Q: Which surface of the target, a glutathione-dependent peroxiredoxin, does this 64-residue minibinder cover?

A: A patch formed by the N-terminal loop, a helix and the loop after it, and a strand and loop nearer the C-terminus. It mixes nonpolar side chains, charges and exposed backbone. All structures and outcomes here are computed, and none is measured.

Q: The target sequence is: MLDRQIPDVTLKTRVRDDSLGGDNPFAWQDFKVRDAFAGKTVVLFSLPGAFTPTCSNEQCPAFERYYDDLRAAGADEVYCIAVNDAFVMYQWGKNLGLSNIKLLPDGSGAFTRLMGMLINKDHLGFGMRSWRYAAIIKDNHVAAWFEEPGINDAGTDEDPYGETSPENVLAALRQP

The starting binder is: MKEGLTPEEKEVAKALIEYFEERTEEAYEKFMKKAKELLKKLGIYEEFNGSNRAIILYFEELAQ

The predicted pose of the binder on its target:
């Protein structure tokens, strides 16, 4: 496997800070991906977008259910990244009732493009989005890679989900 | 890297490896430029239908 360092990208997140008061107690916060992942074993999964059916009904909830097992197997953090802005990602996480999975807004698509996973989904009116993948990342280097079959820019996918399941990631984490 | 690659294929494969290791905009653009130039020279660029992902996969196979 080729050595695959993750991109040195800063994501623009919004975080709740109740000390700000008022009707909008949120502040912008830079998330420097490599700094956040340094020295850690991180599980990262990506999907076509917040609020879409497979993402909302299957993949993200499954990672939430497997969170404790993933932690026990050595994951320090579990992140979901998507090409959506921070406002969308916040509302999506709230809608799903996530307690453990952390959502990363790649609204510009820069992280996803530099991972080589940015694809055209104009056939759905989505614009540029992520193909579905998962990875185990150790100290900013990809240690295991999971990708749904049939990646294309032709709009002929059926939004596959299987290879990027938490079961497959967990099995890989448990291998020496 | 596959055995039997031409010097030009090796150059593009090396640029891909650099892109994977560095993951910077500069390394990505350098690889992509070299990849597209080679595919056009070989007369197969249009077969990729404008898909940068397909181009990456093609050269990733060569670089393994």
């Amino acid at each position: 496997m080729l050595d695959r360092q993750i991109p040195d990208v800063t994501l623009k997140t919004r975080v709740r800070d109740d000390s700000l008061g008022g009707d909008n107690p949120f502040a912008w916060q830079d998330f420097k991906v490599r700094d956040a992942f340094a020295g850690k074993t991180v599980v990262l999964f990506s999907l076509p977008g917040a609020f879409t059916p497979t993402c909302s009904n299957e993949q993200c909830p499954a990672f939430e259910r497997y969170y404790d097992d993933l932690r026990a197997a050595g994951a320090d953090e579990v992140y979901c990244i998507a090409v959506n802005d921070a406002f969308v990602m916040y509302q999506w996480g709230k809608n799903l009732g996530l307690s453990n999975i952390k959502l990363l807004p790649d609204g510009s698509g820069a992280f996803t493009r530099l991972m080589g996973m940015l694809i055209n989904k104009d056939h759905l009116g989505f614009g540029m989005r992520s193909w579905r993948y998962a990875a185990i990342i150790k100290d900013n280097h990809v240690a295991a890679w999971f990708e749904e079959p049939g990646i294309n820019d032709a709009g002929t996918d059926e939004d596959p989900y299987g290879e990027t399941s938490p079961e497959n990631v967990l099995a890989a984490l448990r291998q020496p | 890297m596959k055995e039997g690659l031409t010097p030009e294929e090796k150059e593009v494969a090396k640029a891909l490896i650099e892109y994977f290791e560095e993951r910077t905009e500069e390394a990505y653009e350098k690889f992509m430029k070299k990849a597209k130039e080679l595919l056009k020279k070989l007369g197969i660029y249009e077969e990729f239908n404008g898909s940068n992902r397909a181009i990456i996969l093609y050269f990733e196979e060569l670089a393994q």

How do they meet?

A: Binder residues 19 to 23, at the end of helix 1, lie along target residues 2 to 7 and reach Arg34, Leu114 and Met115. The binder's helix 2 faces target Arg113 and Leu114, and the start of its helix 4 faces Glu147 and Ile151. Each variant is built on and compared with the current lead, initially this design.

Q: Does E21Y reduce the binder's affinity for the target?

A: Yes, it is predicted to. Binder Glu21 hydrogen-bonds through its backbone to target Gln5 but sits near the like-charged Asp3. Tyrosine removes that charge, yet the complex can no longer be modelled reliably, so the ring may fit poorly here.

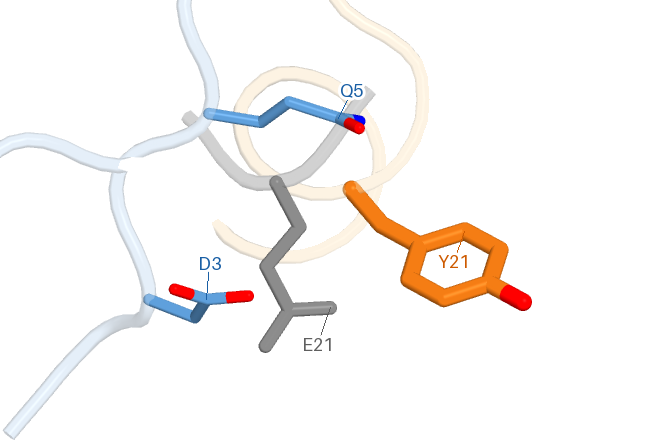
E21Y near target Asp3 and Gln5, with the old side chain gray, the new one orange and target residues blue. These views use one predicted model apiece and draw its polar contacts as dashes; only those that persist from model to model count as bonds in the text.

Q: Suppose someone swaps in R23Y. Is that an upgrade for binding?

A: No, a predicted downgrade. Binder Arg23, in the loop after helix 1, hydrogen-bonds to the backbone of target Gln5 and Leu114 and rests against Ile6, Pro7 and Met115, though close to positive Arg4. Tyrosine gives no dependable pose, perhaps because a rigid ring is hard to accommodate there.

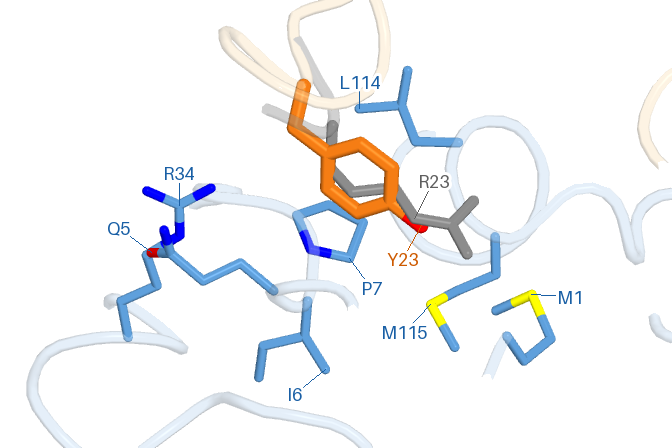
R23Y among target Gln5, Ile6, Pro7, Leu114 and Met115.

Q: Does I17L/E21V/E25D make this a weaker binder?

A: Yes, weaker in the prediction, with an uncertain placement. In the current lead, Ile17 grazes target Leu2, Glu21 bonds to Gln5, and Glu25 forms a salt bridge with Arg113. A shorter aspartate might miss that arginine, but the mutations cannot be judged separately.

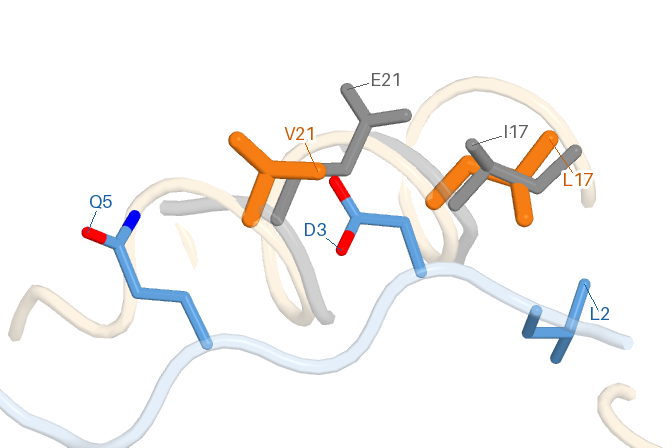
E21V and I17L beside target Leu2, Asp3 and Gln5.

Q: My colleague thinks A54K binds more poorly than the current lead. Is that true?

A: No, it is predicted to bind more strongly. Ala54, in the binder's helix 4, makes no lasting contact, whereas lysine reaches target Ile151, probably using its hydrocarbon stem. The gain comes even though binder Ser51 loses its hydrogen bond to Asp153, Arg23 leaves Pro7, and Arg53 comes near target Arg4. A54K is carried forward.

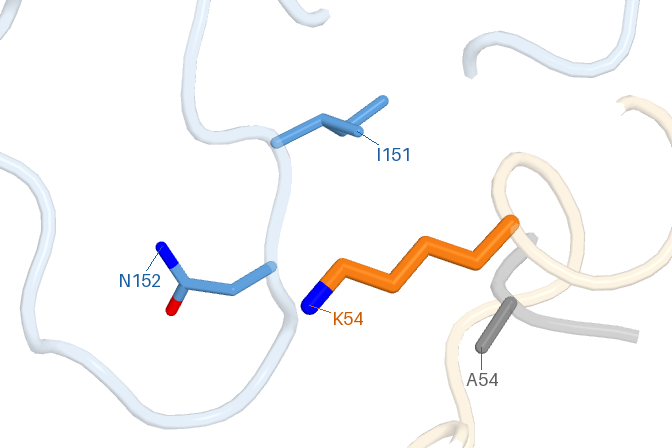
A54K next to target Ile151 and Asn152.

Q: What is the expected affinity change for F20E/S51N/K54I?

A: A predicted decrease. Binder Phe20 lies against target Leu2 and Arg4 and shares a backbone hydrogen bond with Gln5. Glutamate gains a salt bridge to Arg4 but loses Leu2 and Gln5. Binder Asn51 restores a bond to Asp153, while Ile54 gives up Ile151. The new polar contacts apparently do not cover the losses.

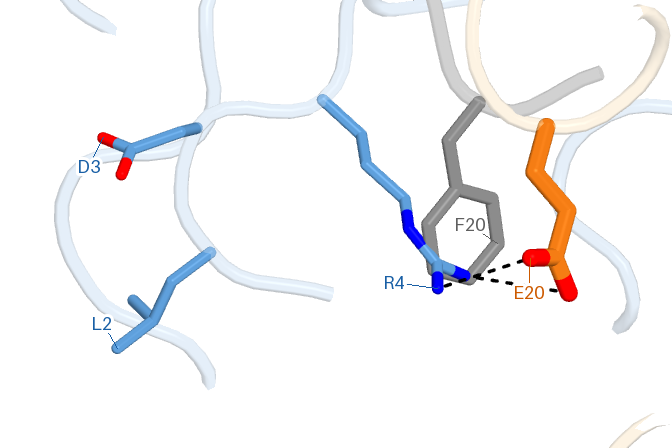
F20E beside target Leu2, Asp3 and Arg4.

Q: Should I prioritize K54W when choosing binders to make?

A: No, predicted binding falls sharply. Tryptophan might seem a good partner for target Ile151, but the lysine's contact gives way to an unreliable pose. The site may accept a slender, flexible chain more readily than a broad ring.

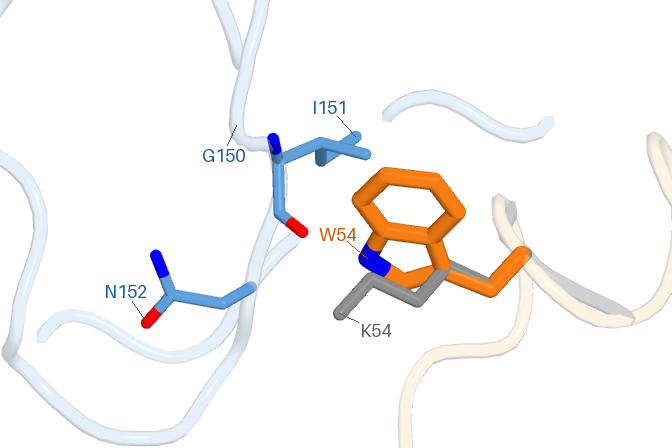
K54W laid onto the earlier design's pose, near target Gly150, Ile151 and Asn152.

Q: Does E21W/R23K/A63R reduce affinity?

A: Yes, greatly, according to the model, which cannot place the binder with confidence. The mutations alter binder Glu21 and Arg23, both bonded to target Gln5, and Ala63, which only brushes Leu2. The ring at 21 recalls E21Y, though any of the three could be responsible.

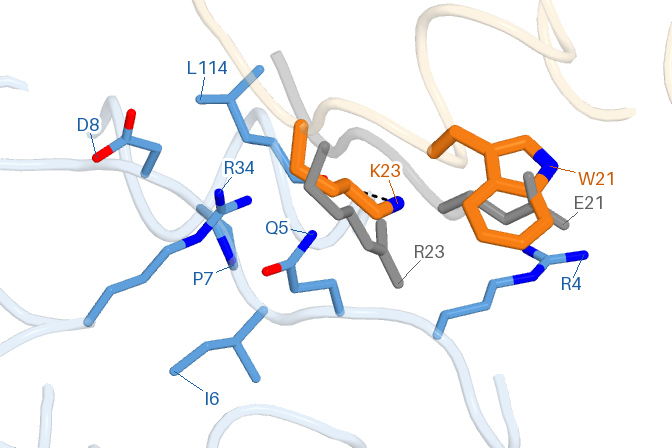
R23K and E21W near target residues Arg4 to Asp8, Arg34 and Leu114.

Q: Would swapping in F20K/R23I/Y28R be an upgrade?

A: No, a large predicted downgrade, with no trustworthy pose. Binder Phe20 and Tyr28 cover target Leu2 and Leu114, and their replacements would bring positive charge toward Arg4 and Arg113. Isoleucine also cannot make the side-chain hydrogen bonds of binder Arg23. Each is a plausible cost, but none is isolated.

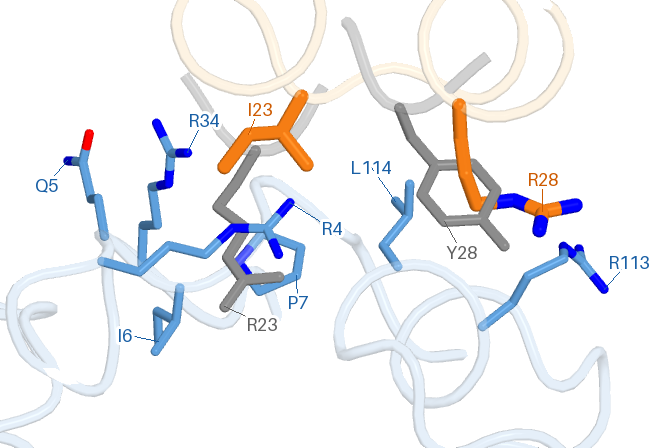
R23I and Y28R with target Gln5, Ile6, Arg113 and Leu114.

Q: I wonder whether E25Q makes the binder weaker.

A: Yes, much weaker in the prediction. Glu25, in the binder's helix 2, pairs with target Arg113. Glutamine has nearly the same shape without the charge, and the docking becomes uncertain, which suggests that this salt bridge helps anchor the binder.

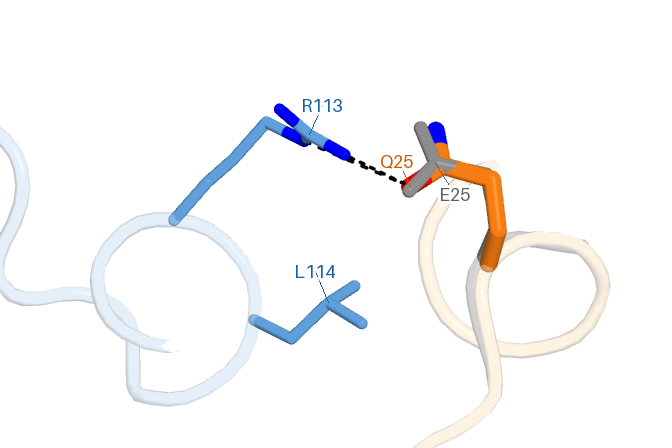
E25Q facing target Arg113 and Leu114.

Q: Is my colleague right that R23G binds more poorly than the current lead?

A: No, it is predicted to bind far more strongly. The arginine's contacts with target Gln5, Ile6, Leu114 and Met115 go, as does its proximity to Arg4. Gly23 instead makes a backbone-to-backbone hydrogen bond with target Asp8. Binder Tyr19 also gains a hydrogen bond to Arg4, and Glu29 a salt bridge to Arg113.

Since uncharged tyrosine fares badly here, relief of repulsion is unlikely to be the whole explanation. Glycine's small size and flexibility probably let the loop settle against the target. R23G joins the current lead.

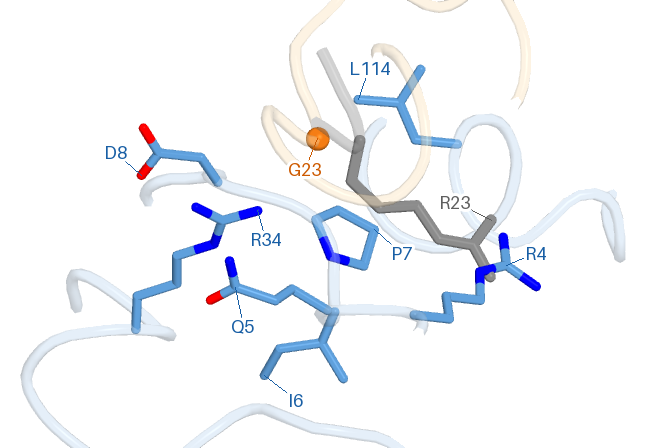
R23G alongside target residues Arg4 to Asp8, Arg34 and Leu114.

Q: What affinity change is expected for E21T?

A: None to speak of in the prediction. Binder Glu21 now bonds through its backbone to target Gln5 and Arg34, and threonine keeps only the Arg34 bond. The acidic side chain seems dispensable, but the current lead stays as it is.

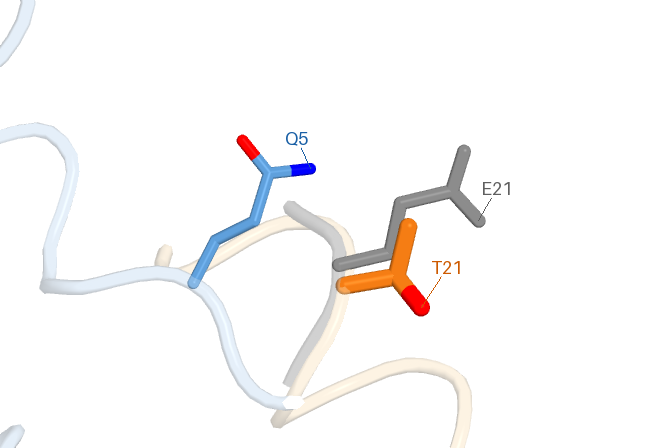
E21T beside target Gln5.

Q: Should I prioritize E21K/E22N/N52A?

A: Yes, predicted binding rises. Binder Lys21 keeps the backbone bond to target Gln5 while losing the one to Arg34, and Asn22 bonds to Arg34 as Glu22 does. In helix 4, Ala52 lightly touches target Gly116, where asparagine makes no stable contact. These small differences do not explain the gain or single out a mutation. All three are carried forward.

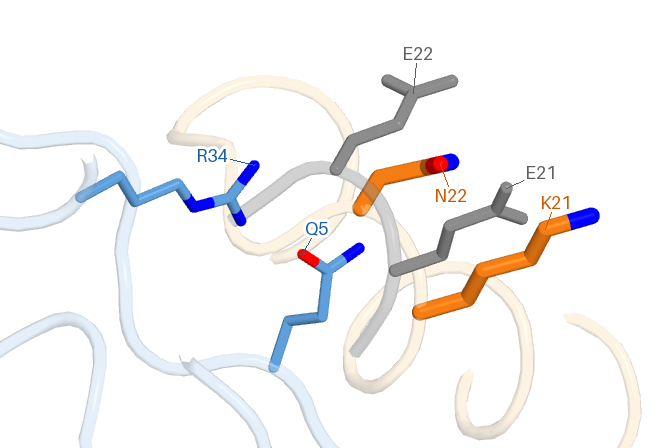
E21K and E22N with target Gln5 and Arg34.

Q: Does R53E reduce affinity for the target?

A: Yes, the model says so. Binder Arg53 lies against target Met117, Trp145 and Ile151 and forms a salt bridge with Glu147, despite nearby Arg4. Glutamate keeps Met117 and Ile151 but loses Trp145 and puts a negative charge beside Glu147. Pairing with Glu147 seems to matter more than avoiding Arg4.

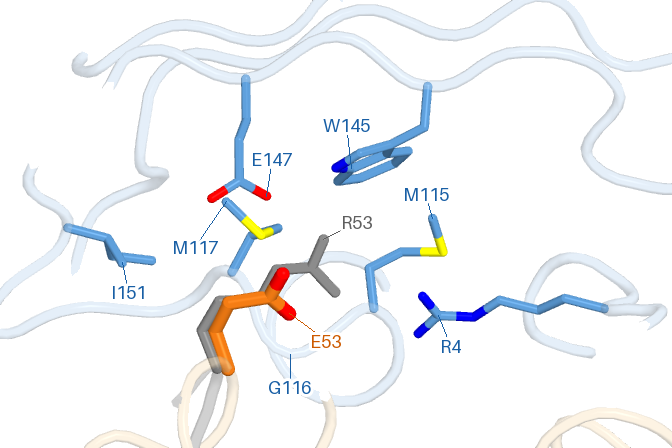
R53E among target Arg4, Met117, Trp145, Glu147 and Ile151.

Q: Suppose someone introduces Y19Q/N22D/Q64D. Is that an upgrade?

A: No, a computed downgrade. Binder Tyr19 hydrogen-bonds to target Arg4 and the Leu114 backbone and leans on Leu114, none of which glutamine retains. Asp22 keeps the Arg34 bond, and Asp64 drops a faint touch on Leu2. The binder shifts, moving its Phe20 from target Leu2, Arg4 and Gln5 to Met115 and Gly116. Losing the tyrosine is a likely cause, though it is not tested alone.

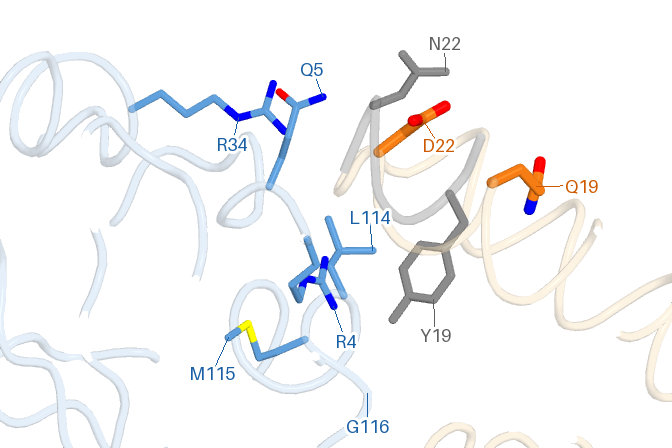
Y19Q and N22D near target Arg4, Gln5, Arg34 and Leu114.

Q: Can you tell me whether Y19E/G23Y/R53H weakens binding?

A: Yes, it is predicted to weaken it severely, and no convincing pose emerges. It replaces the binder's tyrosine on target Leu114, its glycine beside Asp8 and its arginine paired with Glu147. With all three sites disturbed together, the loss cannot be apportioned.

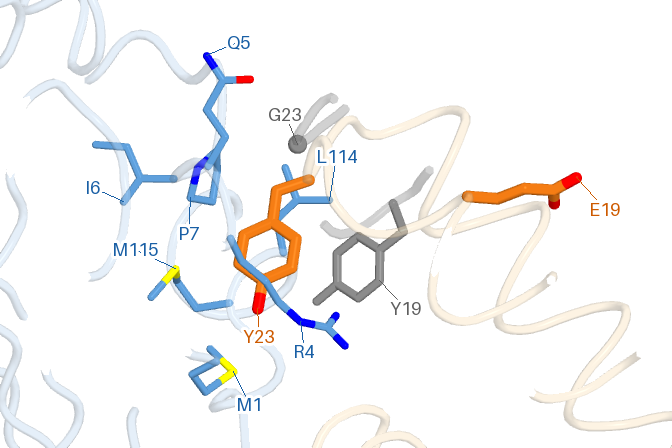
G23Y and Y19E with target Arg4, Gln5, Leu114 and Met115.

Q: My colleague expects R53K to bind more poorly than the current lead. Do you agree?

A: Yes, the prediction sides with your colleague. Lysine preserves the salt bridge to target Glu147 and the contacts with Met117 and Ile151, but loses Trp145, just as glutamate does. Positive charge alone seems insufficient, and arginine's longer reach and flat guanidinium group may be what engages the tryptophan.

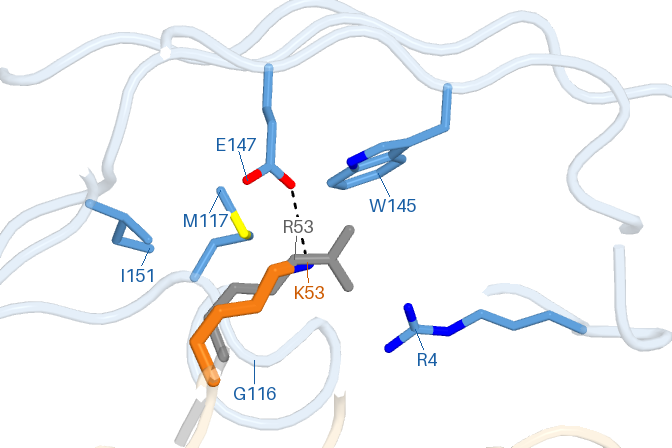
R53K near target Met117, Trp145, Glu147 and Ile151.

Q: What is the expected affinity change for K21I/A52G/A63D?

A: A large predicted decrease, with the binder's position left in doubt. In the current lead, Lys21 bonds through its backbone to target Gln5, while Ala52 and Ala63 only skim Gly116 and Leu2. Those modest contacts explain little. All three replacements favor helices less, so the binder's own structure might suffer.

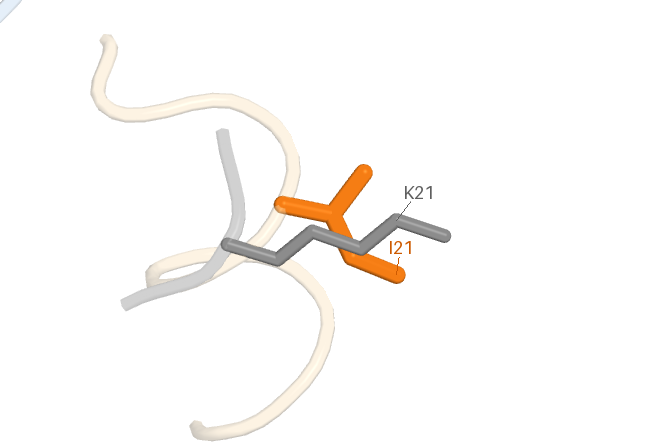
K21I laid onto the earlier design's pose, with no target residue close enough to be drawn.

Q: Should I prioritize F20P?

A: No, predicted binding drops steeply, and the modelled complex is unreliable. Proline removes the binder's ring from target Leu2 and Arg4. It also lacks a backbone NH and tends to distort helices, which could disrupt the backbone bond to Gln5.

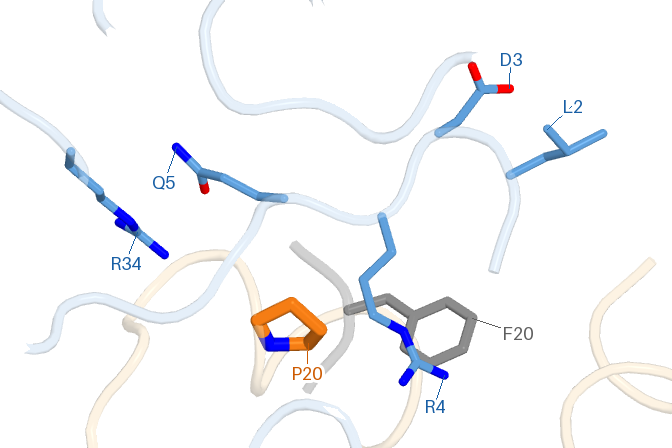
F20P beside target Leu2, Arg4 and Gln5.

Q: Does F20K/E29Q/R53H reduce affinity?

A: Yes, by a wide margin in the prediction. Binder Lys20 still touches target Arg4 but loses Leu2 and Gln5. Gln29 gives up the salt bridge to Arg113, and His53 keeps only Ile151, losing Met117, Trp145 and Glu147. Contacts thin across the whole patch, so the effect may well be cumulative.

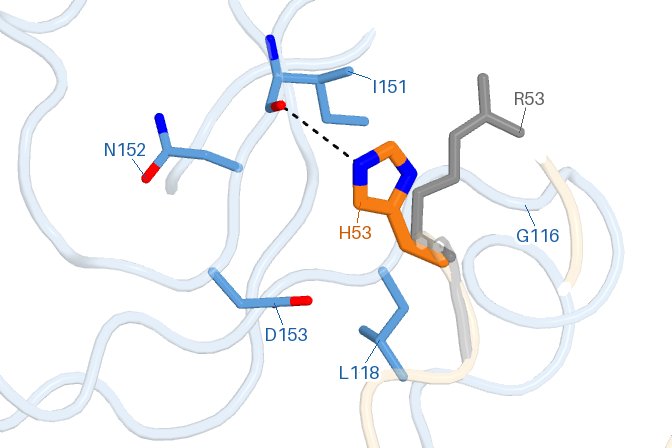
R53H with the old binder laid onto the new pose, near target Gly116, Leu118, Ile151 and Asp153.

Q: Which design is best overall?

A: The one carrying E21K/E22N/R23G/N52A/A54K. It is predicted to bind far better than the starting design, with a confidently modelled interface.

Its sequence is: MKEGLTPEEKEVAKALIEYFKNGTEEAYEKFMKKAKELLKKLGIYEEFNGSARKIILYFEELAQ

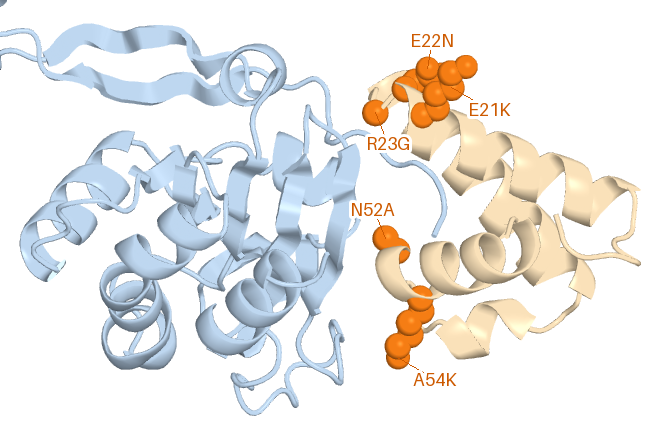
The final complex, with the target pale blue, the binder pale orange and side chains that differ from the start as orange spheres.

Q: What does this target want from a binder?

A: The predictions favor close backbone contact at the end of the binder's helix 1, where residues 20 to 23 hydrogen-bond to target Gln5, Arg34 and Asp8, with glycine at 23. Aromatic side chains supply the packing: binder Phe20 against Leu2 and Arg4, and Tyr19 and Tyr28 against Leu114, although the tyrosines are only changed in combinations.

They also favor acids at binder positions 25 and 29 facing target Arg113, with the clearer evidence for Glu25, and arginine at 53 to reach both Glu147 and Trp145. Lysine is preferred at 54, though its Ile151 contact is not evident in the final model, and position 21 accepts glutamate, threonine or lysine.

They argue against proline at 20, bulky rings at 21, 23 or 54, neutralizing Glu25, and replacing Arg53, even with lysine.